Side-chain changes in a minibinder against a Sulfurovum SiaC family protein

Acidic side chains lay beside tyrosines and small polar residues at this site, posing the problem of covering aromatic surface without stranding charges away from water. The target was a SiaC family regulatory phosphoprotein domain-containing protein from an unclassified Sulfurovum, and the binder was an 87-residue helical miniprotein. Every structure and reported effect came from prediction, not measurement.

Target sequence: MTKLHIKATKSSPEILLDPTTHQHTLKGESYPENSLEFYREFFDWIDAYIDTLEDTQEVIFNIELIYFNSSSSKVLMDLFDIFDDACEEGKSIAVNWIYNEDNDAILEYGEEFAEDYENLKFNFVVI

Starting binder: QLLDEEMQRFIKTKVDKAKSIARSGLKLSPSDRELYQRILFFKGLGYRLSQAESEEERQEISEQNKPDYEADRAFLLAVIAEAEALQ

Modelled complex:
């Protein structure tokens, strides 16, 4: 597999997926006009990546979003469903939820997500 | 002014309840979860607008998120109205 790099825009995050380091990043903000269209390539890559991932490989997914809308919240839920299922099957995936200390909403979203997923580990990283 | 003082206190109470439930390891009911998600969206958009560097940026973000904002506001007002009717 090759890296996937999508540059940030005003309304969509930078996406950096690295199958060599197994450290991945969503950074910026997310309120694209068509979330399904924007995230299609991202999910195609994620699905292929999980299929090839060895159970012993540690994977870190860094999520550093200052804001996301309702459709992007559903995108994150879909992503975390995939990760949680993979972890239940033995994969080693963790999410670093990165938040600014004065952004209560992002912290609270992360806490909500962490309660929803039994197998997926969330690490909270303040900046 | 989007929310008056009474509405703000109602929202804070619901947020504090949701946080307490989450920290105890219990799951929110479906209705409480929906309410909390609507409140979080409103708080998140408010924070993002406060970070805008210009009125043009603020207007652009507001316009792009207007359908979500109007839906959340309508939901919160309906919940408050139902709570007041039960008193």
């Amino acid at each position: 597999m090759t890296k996937l790099h999508i540059k940030a825009t005003k309304s969509s995050p930078e996406i950096l997926l690295d199958p060599t380091t197994h450290q991945h990043t969503l950074k910026g903000e997310s309120y694209p006009e068509n979330s399904l269209e924007f995230y299609r390539e991202f999910f195609d890559w994620i699905d292929a990546y999980i299929d090839t991932l060895e159970d012993t490989q540690e994977v870190i997914f860094n999520i550093e979003l200052i804001y996301f809308n309702s459709s992007s919240s559903k995108v994150l839920m879909d992503l975390f469903d995939i990760f949680d299922d993979a972890c239940e099957e033995g994969k080693s995936i963790a999410v670093n939820w990165i938040y600014n200390e004065d952004n209560d909403a992002i912290l609270e979203y992360g806490e909500e997500f962490a309660e929803d997923y039994e197998n997926l580990k969330f690490n909270f990283v303040v900046i | 002014q989007l929310l008056d003082e009474e509405m703000q206190r109602f929202i804070k109470t619901k947020v504090d309840k949701a946080k307490s439930i989450a920290r105890s390891g219990l799951k929110l009911s479906p209705s409480d979860r929906e309410l909390y998600q609507r409140i979080l969206f409103f708080k998140g958009l408010g924070y993002r607008l406060s970070q805008a560097e210009s009125e043009e940026e603020r207007q652009e973000i507001s316009e792009q998120n207007k359908p979500d904002y109007e839906a959340d506001r309508a939901f919160l007002l309906a919940v408050i109205a139902e709570a007041e009717a039960l008193q």

The starting binder engaged mainly through helices 2 and 3. All mutations were in the binder, and each trial was built on and compared with the reference, the best design up to that point.

Trial 1. Leucine 28 to phenylalanine with glycine 44 to arginine gave a predicted loss in affinity. Loop position 28 had no lasting contact either way. In helix 2, Gly44 had only grazed target Tyr67 and Ala105, whereas arginine packed on these, Phe68 and Ile106 and hydrogen-bonded to the Phe68 backbone. Its bulk may have displaced neighbours: despite some new contacts elsewhere, binder Arg33, Phe41 and Arg48 each lost one.

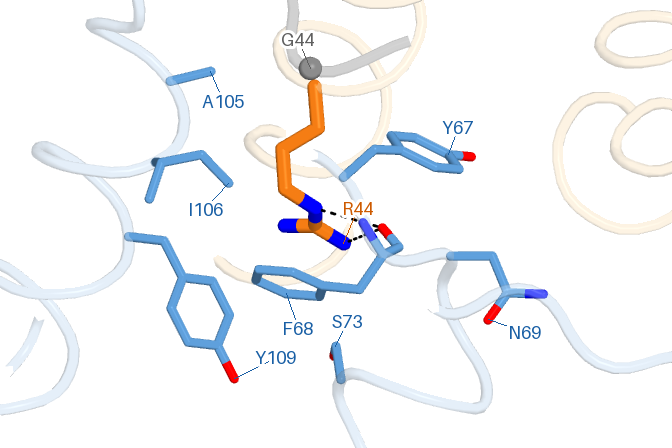
Glycine 44 to arginine near target Tyr67, Phe68, Ala105 and Ile106, with the old side chain gray, the new one orange and target residues blue. Only one of the repeated predictions is pictured each time, with dashes for its possible hydrogen bonds; the text follows the consensus of the predictions, so the two can differ.

Trial 2. With leucine 40 to arginine and leucine 45 to phenylalanine, predicted binding moved sharply downward. No reliable complex was modelled. These helix 2 leucines had packed on target Glu108 and Tyr109, and on Tyr67, respectively. A charge or a larger ring may have fitted poorly on those surfaces.

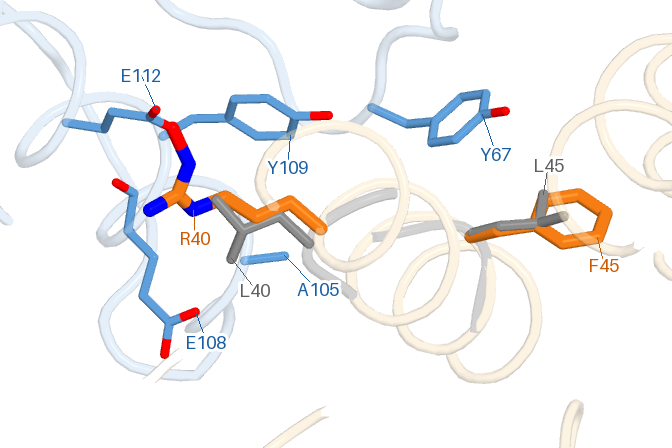
Leucine 40 to arginine and leucine 45 to phenylalanine, with target Tyr67, Glu108 and Tyr109.

Trial 3. Leucine 40 to phenylalanine with aspartate 68 to asparagine greatly reduced predicted target engagement. The binder's placement became uncertain. A rigid ring may not have fitted where Leu40 met target Glu108 and Tyr109, but helix 3 also lost a charge at the fringe of target Asn69 and Ser70.

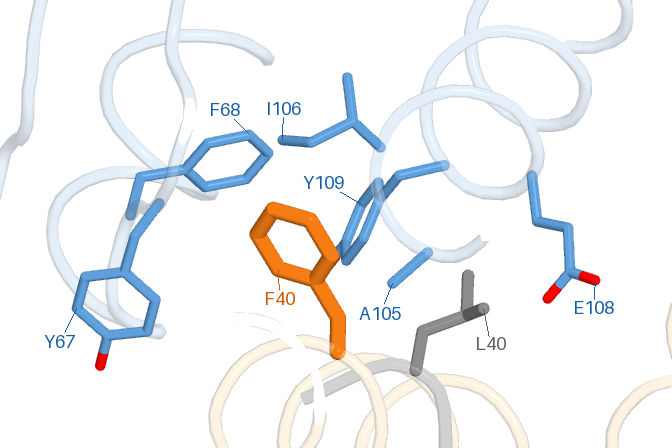
Leucine 40 to phenylalanine, with target Ala105, Glu108 and Tyr109.

Trial 4. Modelling glutamine 37 to tyrosine with tyrosine 47 to leucine suggested poorer binding. In helix 2, Gln37 had scarcely reached the target, whereas tyrosine packed on its Met77, Tyr109, Glu112 and Phe113 and hydrogen-bonded to Tyr109 and Asp116. Further along, Leu47 kept the packing on target Asn103 but lost Asp102. That loss, and lost packing by binder Phe41 and Arg48, may have outweighed the gains.

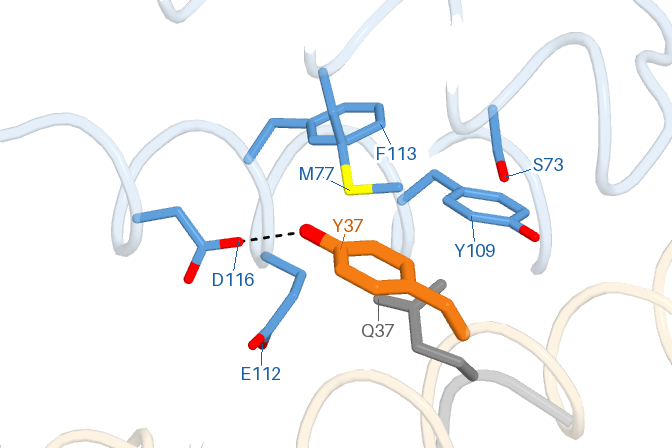
Glutamine 37 to tyrosine, with target Met77, Tyr109, Glu112, Phe113 and Asp116.

Trial 5. The variant combining lysine 43 to asparagine, isoleucine 61 to methionine and asparagine 65 to phenylalanine showed much poorer predicted binding. No dependable pose emerged. Lys43 in helix 2 had formed a salt bridge with target Glu108. In helix 3, Ile61 had brushed target Tyr31, while Asn65 had packed on Tyr31 and Tyr67 and hydrogen-bonded to the latter. The replacements could preserve neither the salt bridge nor that side-chain hydrogen bonding.

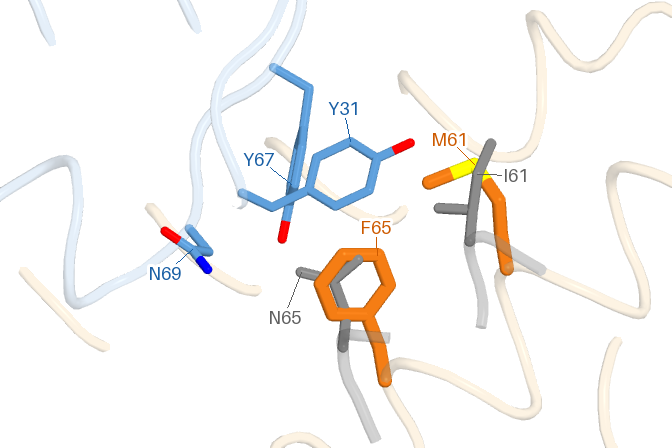
Asparagine 65 to phenylalanine and isoleucine 61 to methionine, with target Tyr31 and Tyr67.

Trial 6. Arginine 33 to valine with arginine 48 to valine amounted to a large predicted loss for binding. The complex could not be placed with confidence. At opposite ends of the helix 2 contact face, Arg33 had paired with target Glu112 and Asp116, and Arg48 with Glu29 while packing on Ile66 and Tyr67. Valine offered neither the charge nor the reach.

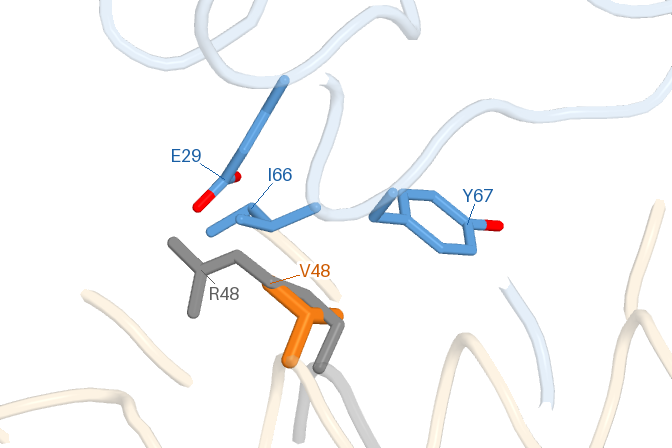
Arginine 48 to valine, with target Glu29, Ile66 and Tyr67.

Trial 7. Tyrosine 47 to glutamine with asparagine 65 to phenylalanine gave a large drop in predicted affinity. The pose was unresolved. Glutamine lacked the flat ring that had rested on target Asp102 and Asn103, and phenylalanine again removed the amide beside target Tyr67. Either could have been responsible.

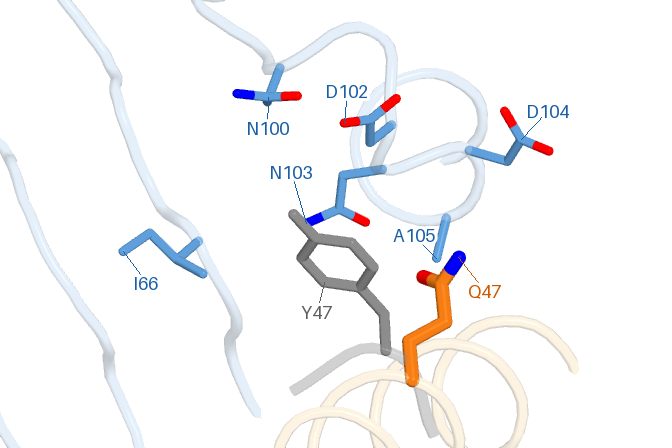
Tyrosine 47 to glutamine, with target Asn100, Asp102 and Asn103.

Trial 8. For tyrosine 36 to lysine, leucine 45 to isoleucine and arginine 48 to methionine, the predicted direction was steeply downward. No trustworthy arrangement was found. Tyr36 in helix 2 had hydrogen-bonded to target Glu108 and packed on Glu112. Methionine could not pair with target Glu29, and isoleucine's different branching may have disturbed packing on target Tyr67.

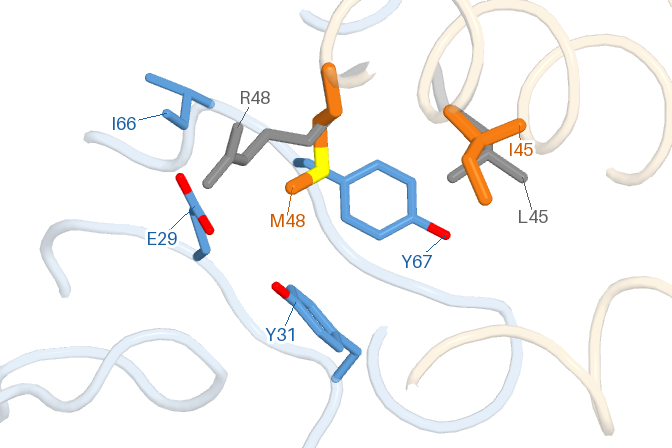
Arginine 48 to methionine and leucine 45 to isoleucine, with target Glu29, Ile66 and Tyr67.

Trial 9. Glutamine 37 to leucine with glutamine 64 to alanine left predicted engagement comparable to the reference. Leu37 turned a glancing contact into packing on target Tyr109 and Glu112, with a backbone hydrogen bond to Tyr109. In helix 3, Ala64 still packed on target Tyr31, suggesting that this contact did not need a long side chain. The mutations were not retained.

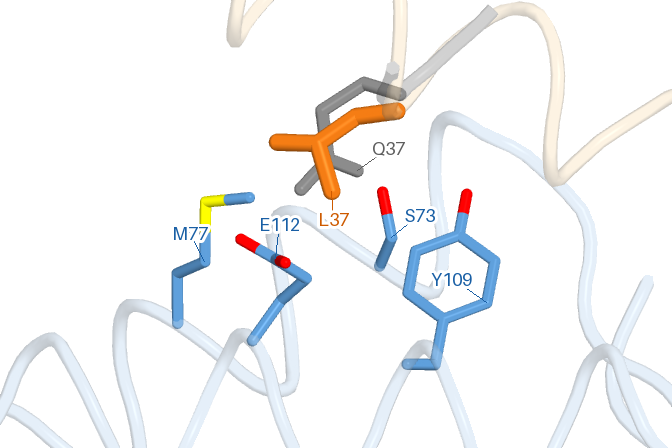
Glutamine 37 to leucine, with target Tyr109 and Glu112.

Trial 10. Predictions for arginine 33 to asparagine with isoleucine 61 to phenylalanine suggested poorer binding. Short, neutral Asn33 lost the salt bridges to target Glu112 and Asp116. Phe61 packed on target Tyr31 and Tyr67, more than isoleucine had, but this apparently did not compensate.

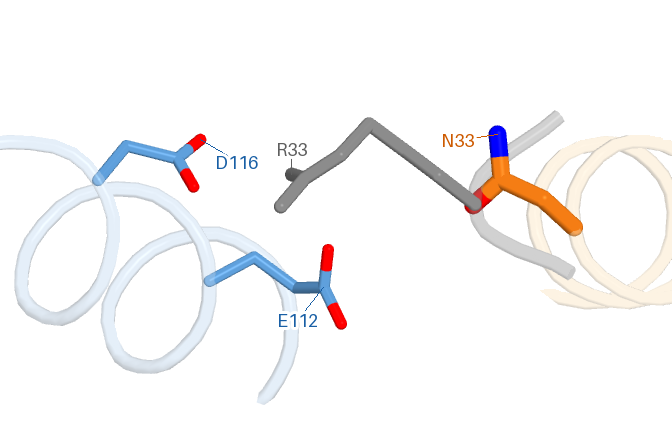
Arginine 33 to asparagine, with target Glu112 and Asp116.

Trial 11. The variant with leucine 28 to phenylalanine, tyrosine 47 to phenylalanine and arginine 48 to glutamine showed far poorer predicted binding. Its docking was uncertain. Leu28 had made no persistent contact, and Phe47 kept the ring that had met target Asp102 and Asn103, though not the hydroxyl. Removing the charge opposite target Glu29 was a plausible cause, but was not isolated.

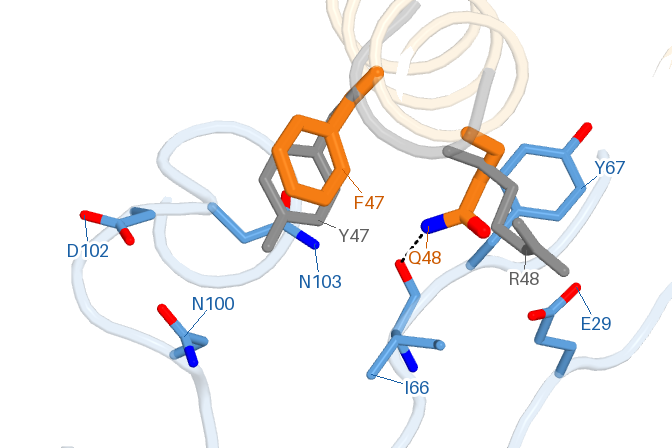
Tyrosine 47 to phenylalanine and arginine 48 to glutamine, with target Glu29, Tyr67, Asp102 and Asn103.

Trial 12. Lysine 19 to threonine with leucine 40 to valine was a predicted loss for binding. Thr19 in helix 1 gave up a salt bridge with target Glu108. Val40 still packed on target Glu108 and Tyr109 and added Ala105, but binder Phe41 left target Tyr67. The shorter side chain may have altered how helix 2 sat.

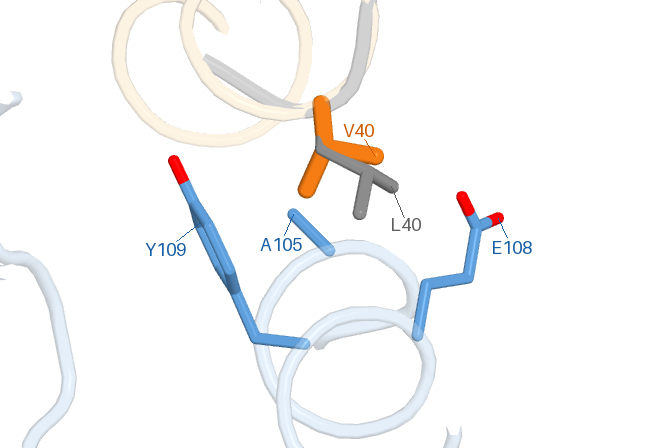
Leucine 40 to valine, with target Ala105, Glu108 and Tyr109.

Trial 13. Lysine 19 to histidine, leucine 28 to histidine and leucine 40 to isoleucine together caused a large fall in predicted affinity. No credible pose remained. Mostly neutral histidine was a poor substitute for lysine opposite target Glu108, and isoleucine changed the shape presented to target Tyr109. The earlier contacts did not explain why the fall exceeded that in trial 12.

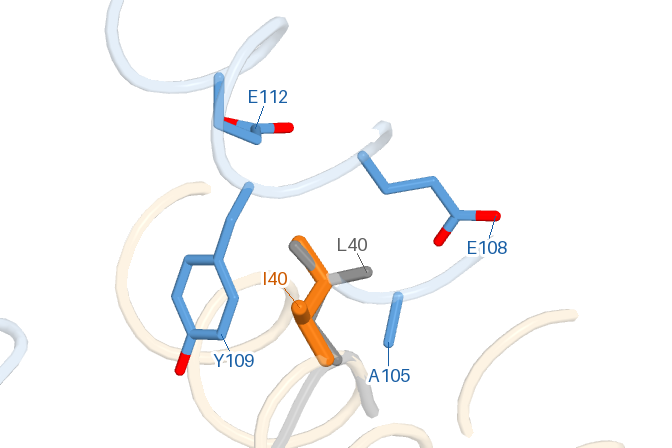
Leucine 40 to isoleucine, with target Ala105, Glu108 and Tyr109.

Trial 14. With arginine 33 to lysine and aspartate 72 to glutamine, predicted binding moved upward. Lys33 kept both salt bridges to target Glu112 and Asp116. In helix 3, Gln72 hydrogen-bonded to target Ser70, where aspartate had made no lasting contact, and binder Asp68 also bonded to that serine. These bonds may have outweighed the loss of binder Lys19's salt bridge and of Phe41's packing on target Tyr67. Both mutations entered the reference.

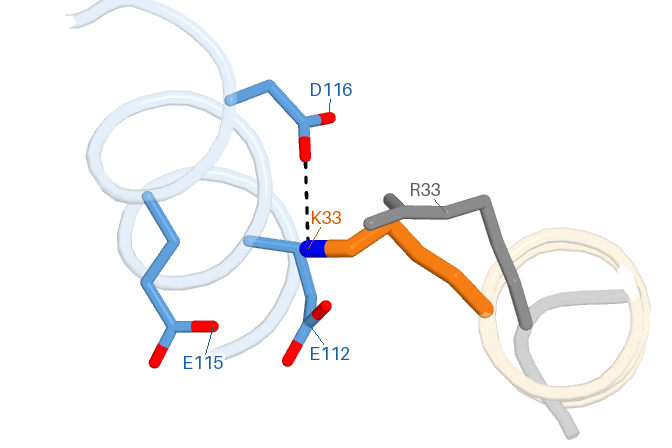
Arginine 33 to lysine, with target Glu112, Glu115 and Asp116.

Trial 15. Tyrosine 47 to arginine with aspartate 68 to glutamate strongly reduced predicted engagement. The pose could not be established. Arginine offered a charge to target Asp102 but removed the ring packed there. Asp68 had hydrogen-bonded to both the side chain and backbone of target Ser70, a geometry that an extra methylene may have spoiled.

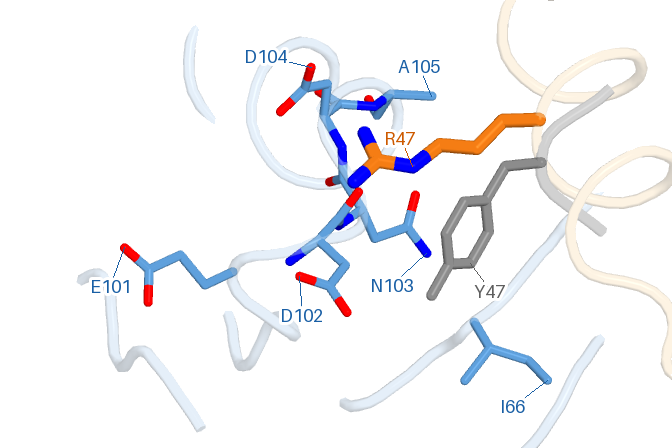
Tyrosine 47 to arginine, laid onto the earlier design's pose, with target Asp102 and Asn103.

Trial 16. Modelling arginine 23 to glutamate, tyrosine 36 to methionine and glutamine 51 to lysine suggested better binding. Position 23 in helix 1 stayed out of regular contact. Met36 lost the hydrogen bond to target Glu108 and only skimmed Glu112, and binder Phe41 lost its backbone bond to target Tyr109. However, Lys51 in helix 2 formed a salt bridge with target Asp102, which glutamine had not engaged, and binder Tyr47 gained a hydrogen bond to the same aspartate. This pairing plausibly drove the gain, and all three mutations were carried forward.

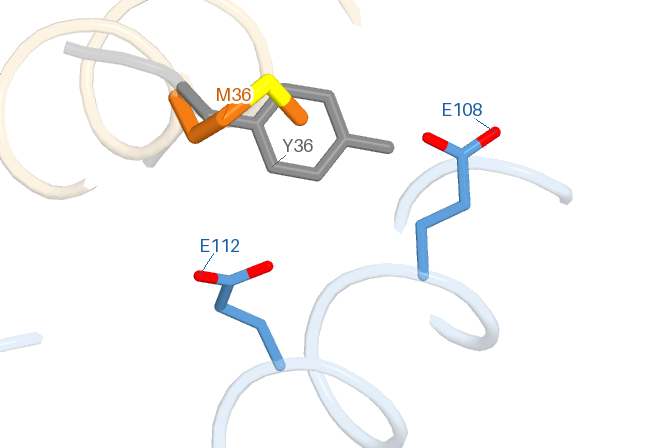
Tyrosine 36 to methionine, with target Glu108 and Glu112.

Trial 17. The variant with glutamine 37 to phenylalanine and proline 67 to alanine showed much poorer predicted binding. Phe37 packed on target Met77, Tyr109, Glu112 and Phe113, far more than glutamine had, while position 67 in helix 3 made no stable contact either way. Binder Leu45, Tyr47 and Asn65 lost contacts with target Tyr67, Asp102 and Tyr31, respectively. The ring may have tilted the binder, or removing proline may have reshaped helix 3.

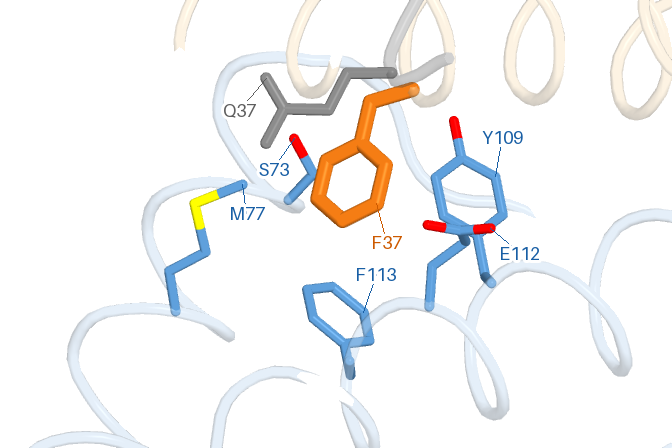
Glutamine 37 to phenylalanine, with target Met77, Tyr109, Glu112 and Phe113.

Trial 18. Leucine 45 to asparagine with lysine 51 to serine was a large predicted loss for binding. No convincing complex formed. Asparagine replaced the hydrophobic side chain on target Tyr67, and serine could not form the salt bridge to target Asp102, so both losses may have contributed.

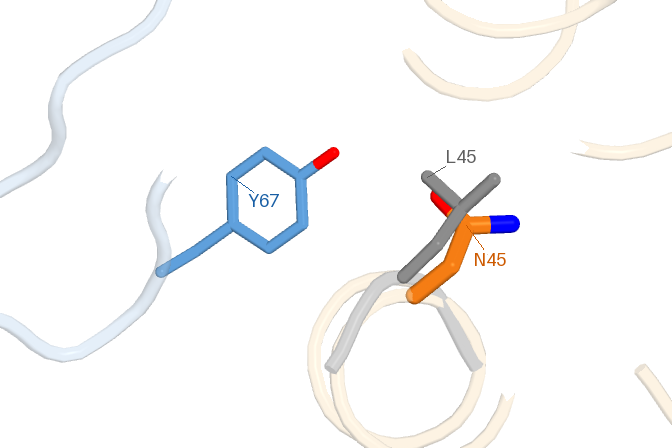
Leucine 45 to asparagine, with target Tyr67.

Trial 19. Arginine 48 to lysine with isoleucine 61 to valine gave a predicted loss in affinity. Lys48 retained the salt bridge to target Glu29 and the packing on Tyr67, while Val61 lost a marginal contact with target Tyr31. These small differences did not clearly explain the result, although arginine's flat guanidinium group may have suited the site better.

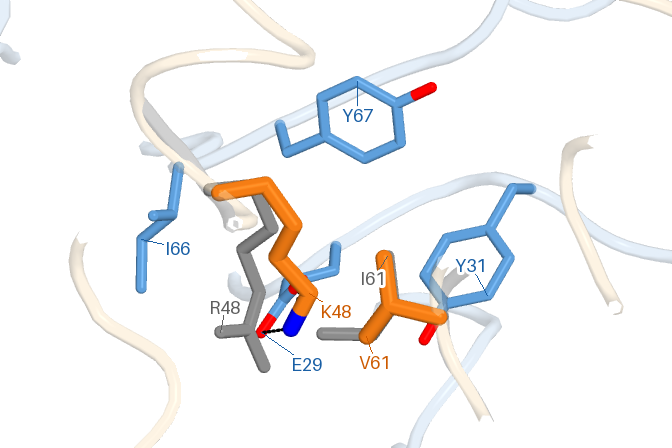
Arginine 48 to lysine and isoleucine 61 to valine, with target Glu29, Tyr31 and Tyr67.

The best design came from trial 16 and carried Glu23, Lys33, Met36, Lys51 and Gln72. Its interface was modelled with confidence, and its predicted binding was far better than that of the start.

Final binder: QLLDEEMQRFIKTKVDKAKSIAESGLKLSPSDKELMQRILFFKGLGYRLSKAESEEERQEISEQNKPDYEAQRAFLLAVIAEAEALQ

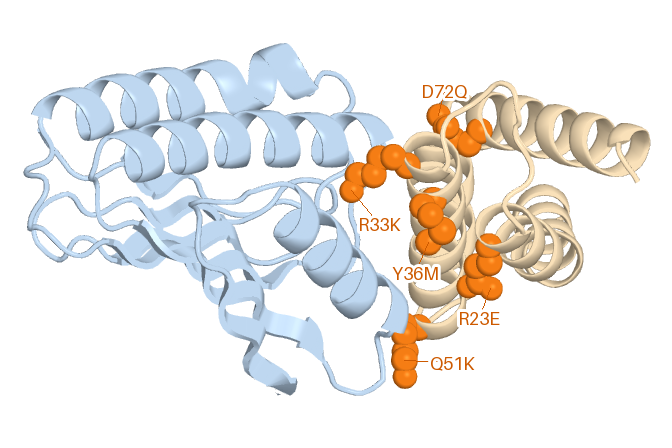
The final complex, with the target pale blue, the binder pale orange and side chains that differ from the start as orange spheres.

Because mutations were always combined, preferences at single positions remained inferences. The predictions favored positive charges along helix 2 facing the target's acids: Lys33 at Glu112 and Asp116, Lys43 at Glu108, Arg48 at Glu29, and Lys51 at Asp102. Between them, they favored leucine at binder positions 40 and 45, against target Tyr109 and Tyr67, and tyrosine at 47, against target Asp102 and Asn103. On helix 3, they favored short polar side chains, Asn65 at target Tyr31 and Tyr67 and Asp68 at target Ser70. Binder Phe41 on target Asn69 and Glu60 paired with target Lys10 also persisted but were never varied. The predictions disfavored variants that neutralized position 33 or 48, reshaped either leucine, replaced Tyr47, or added bulk at 37 or 44, where new local contacts came with losses elsewhere.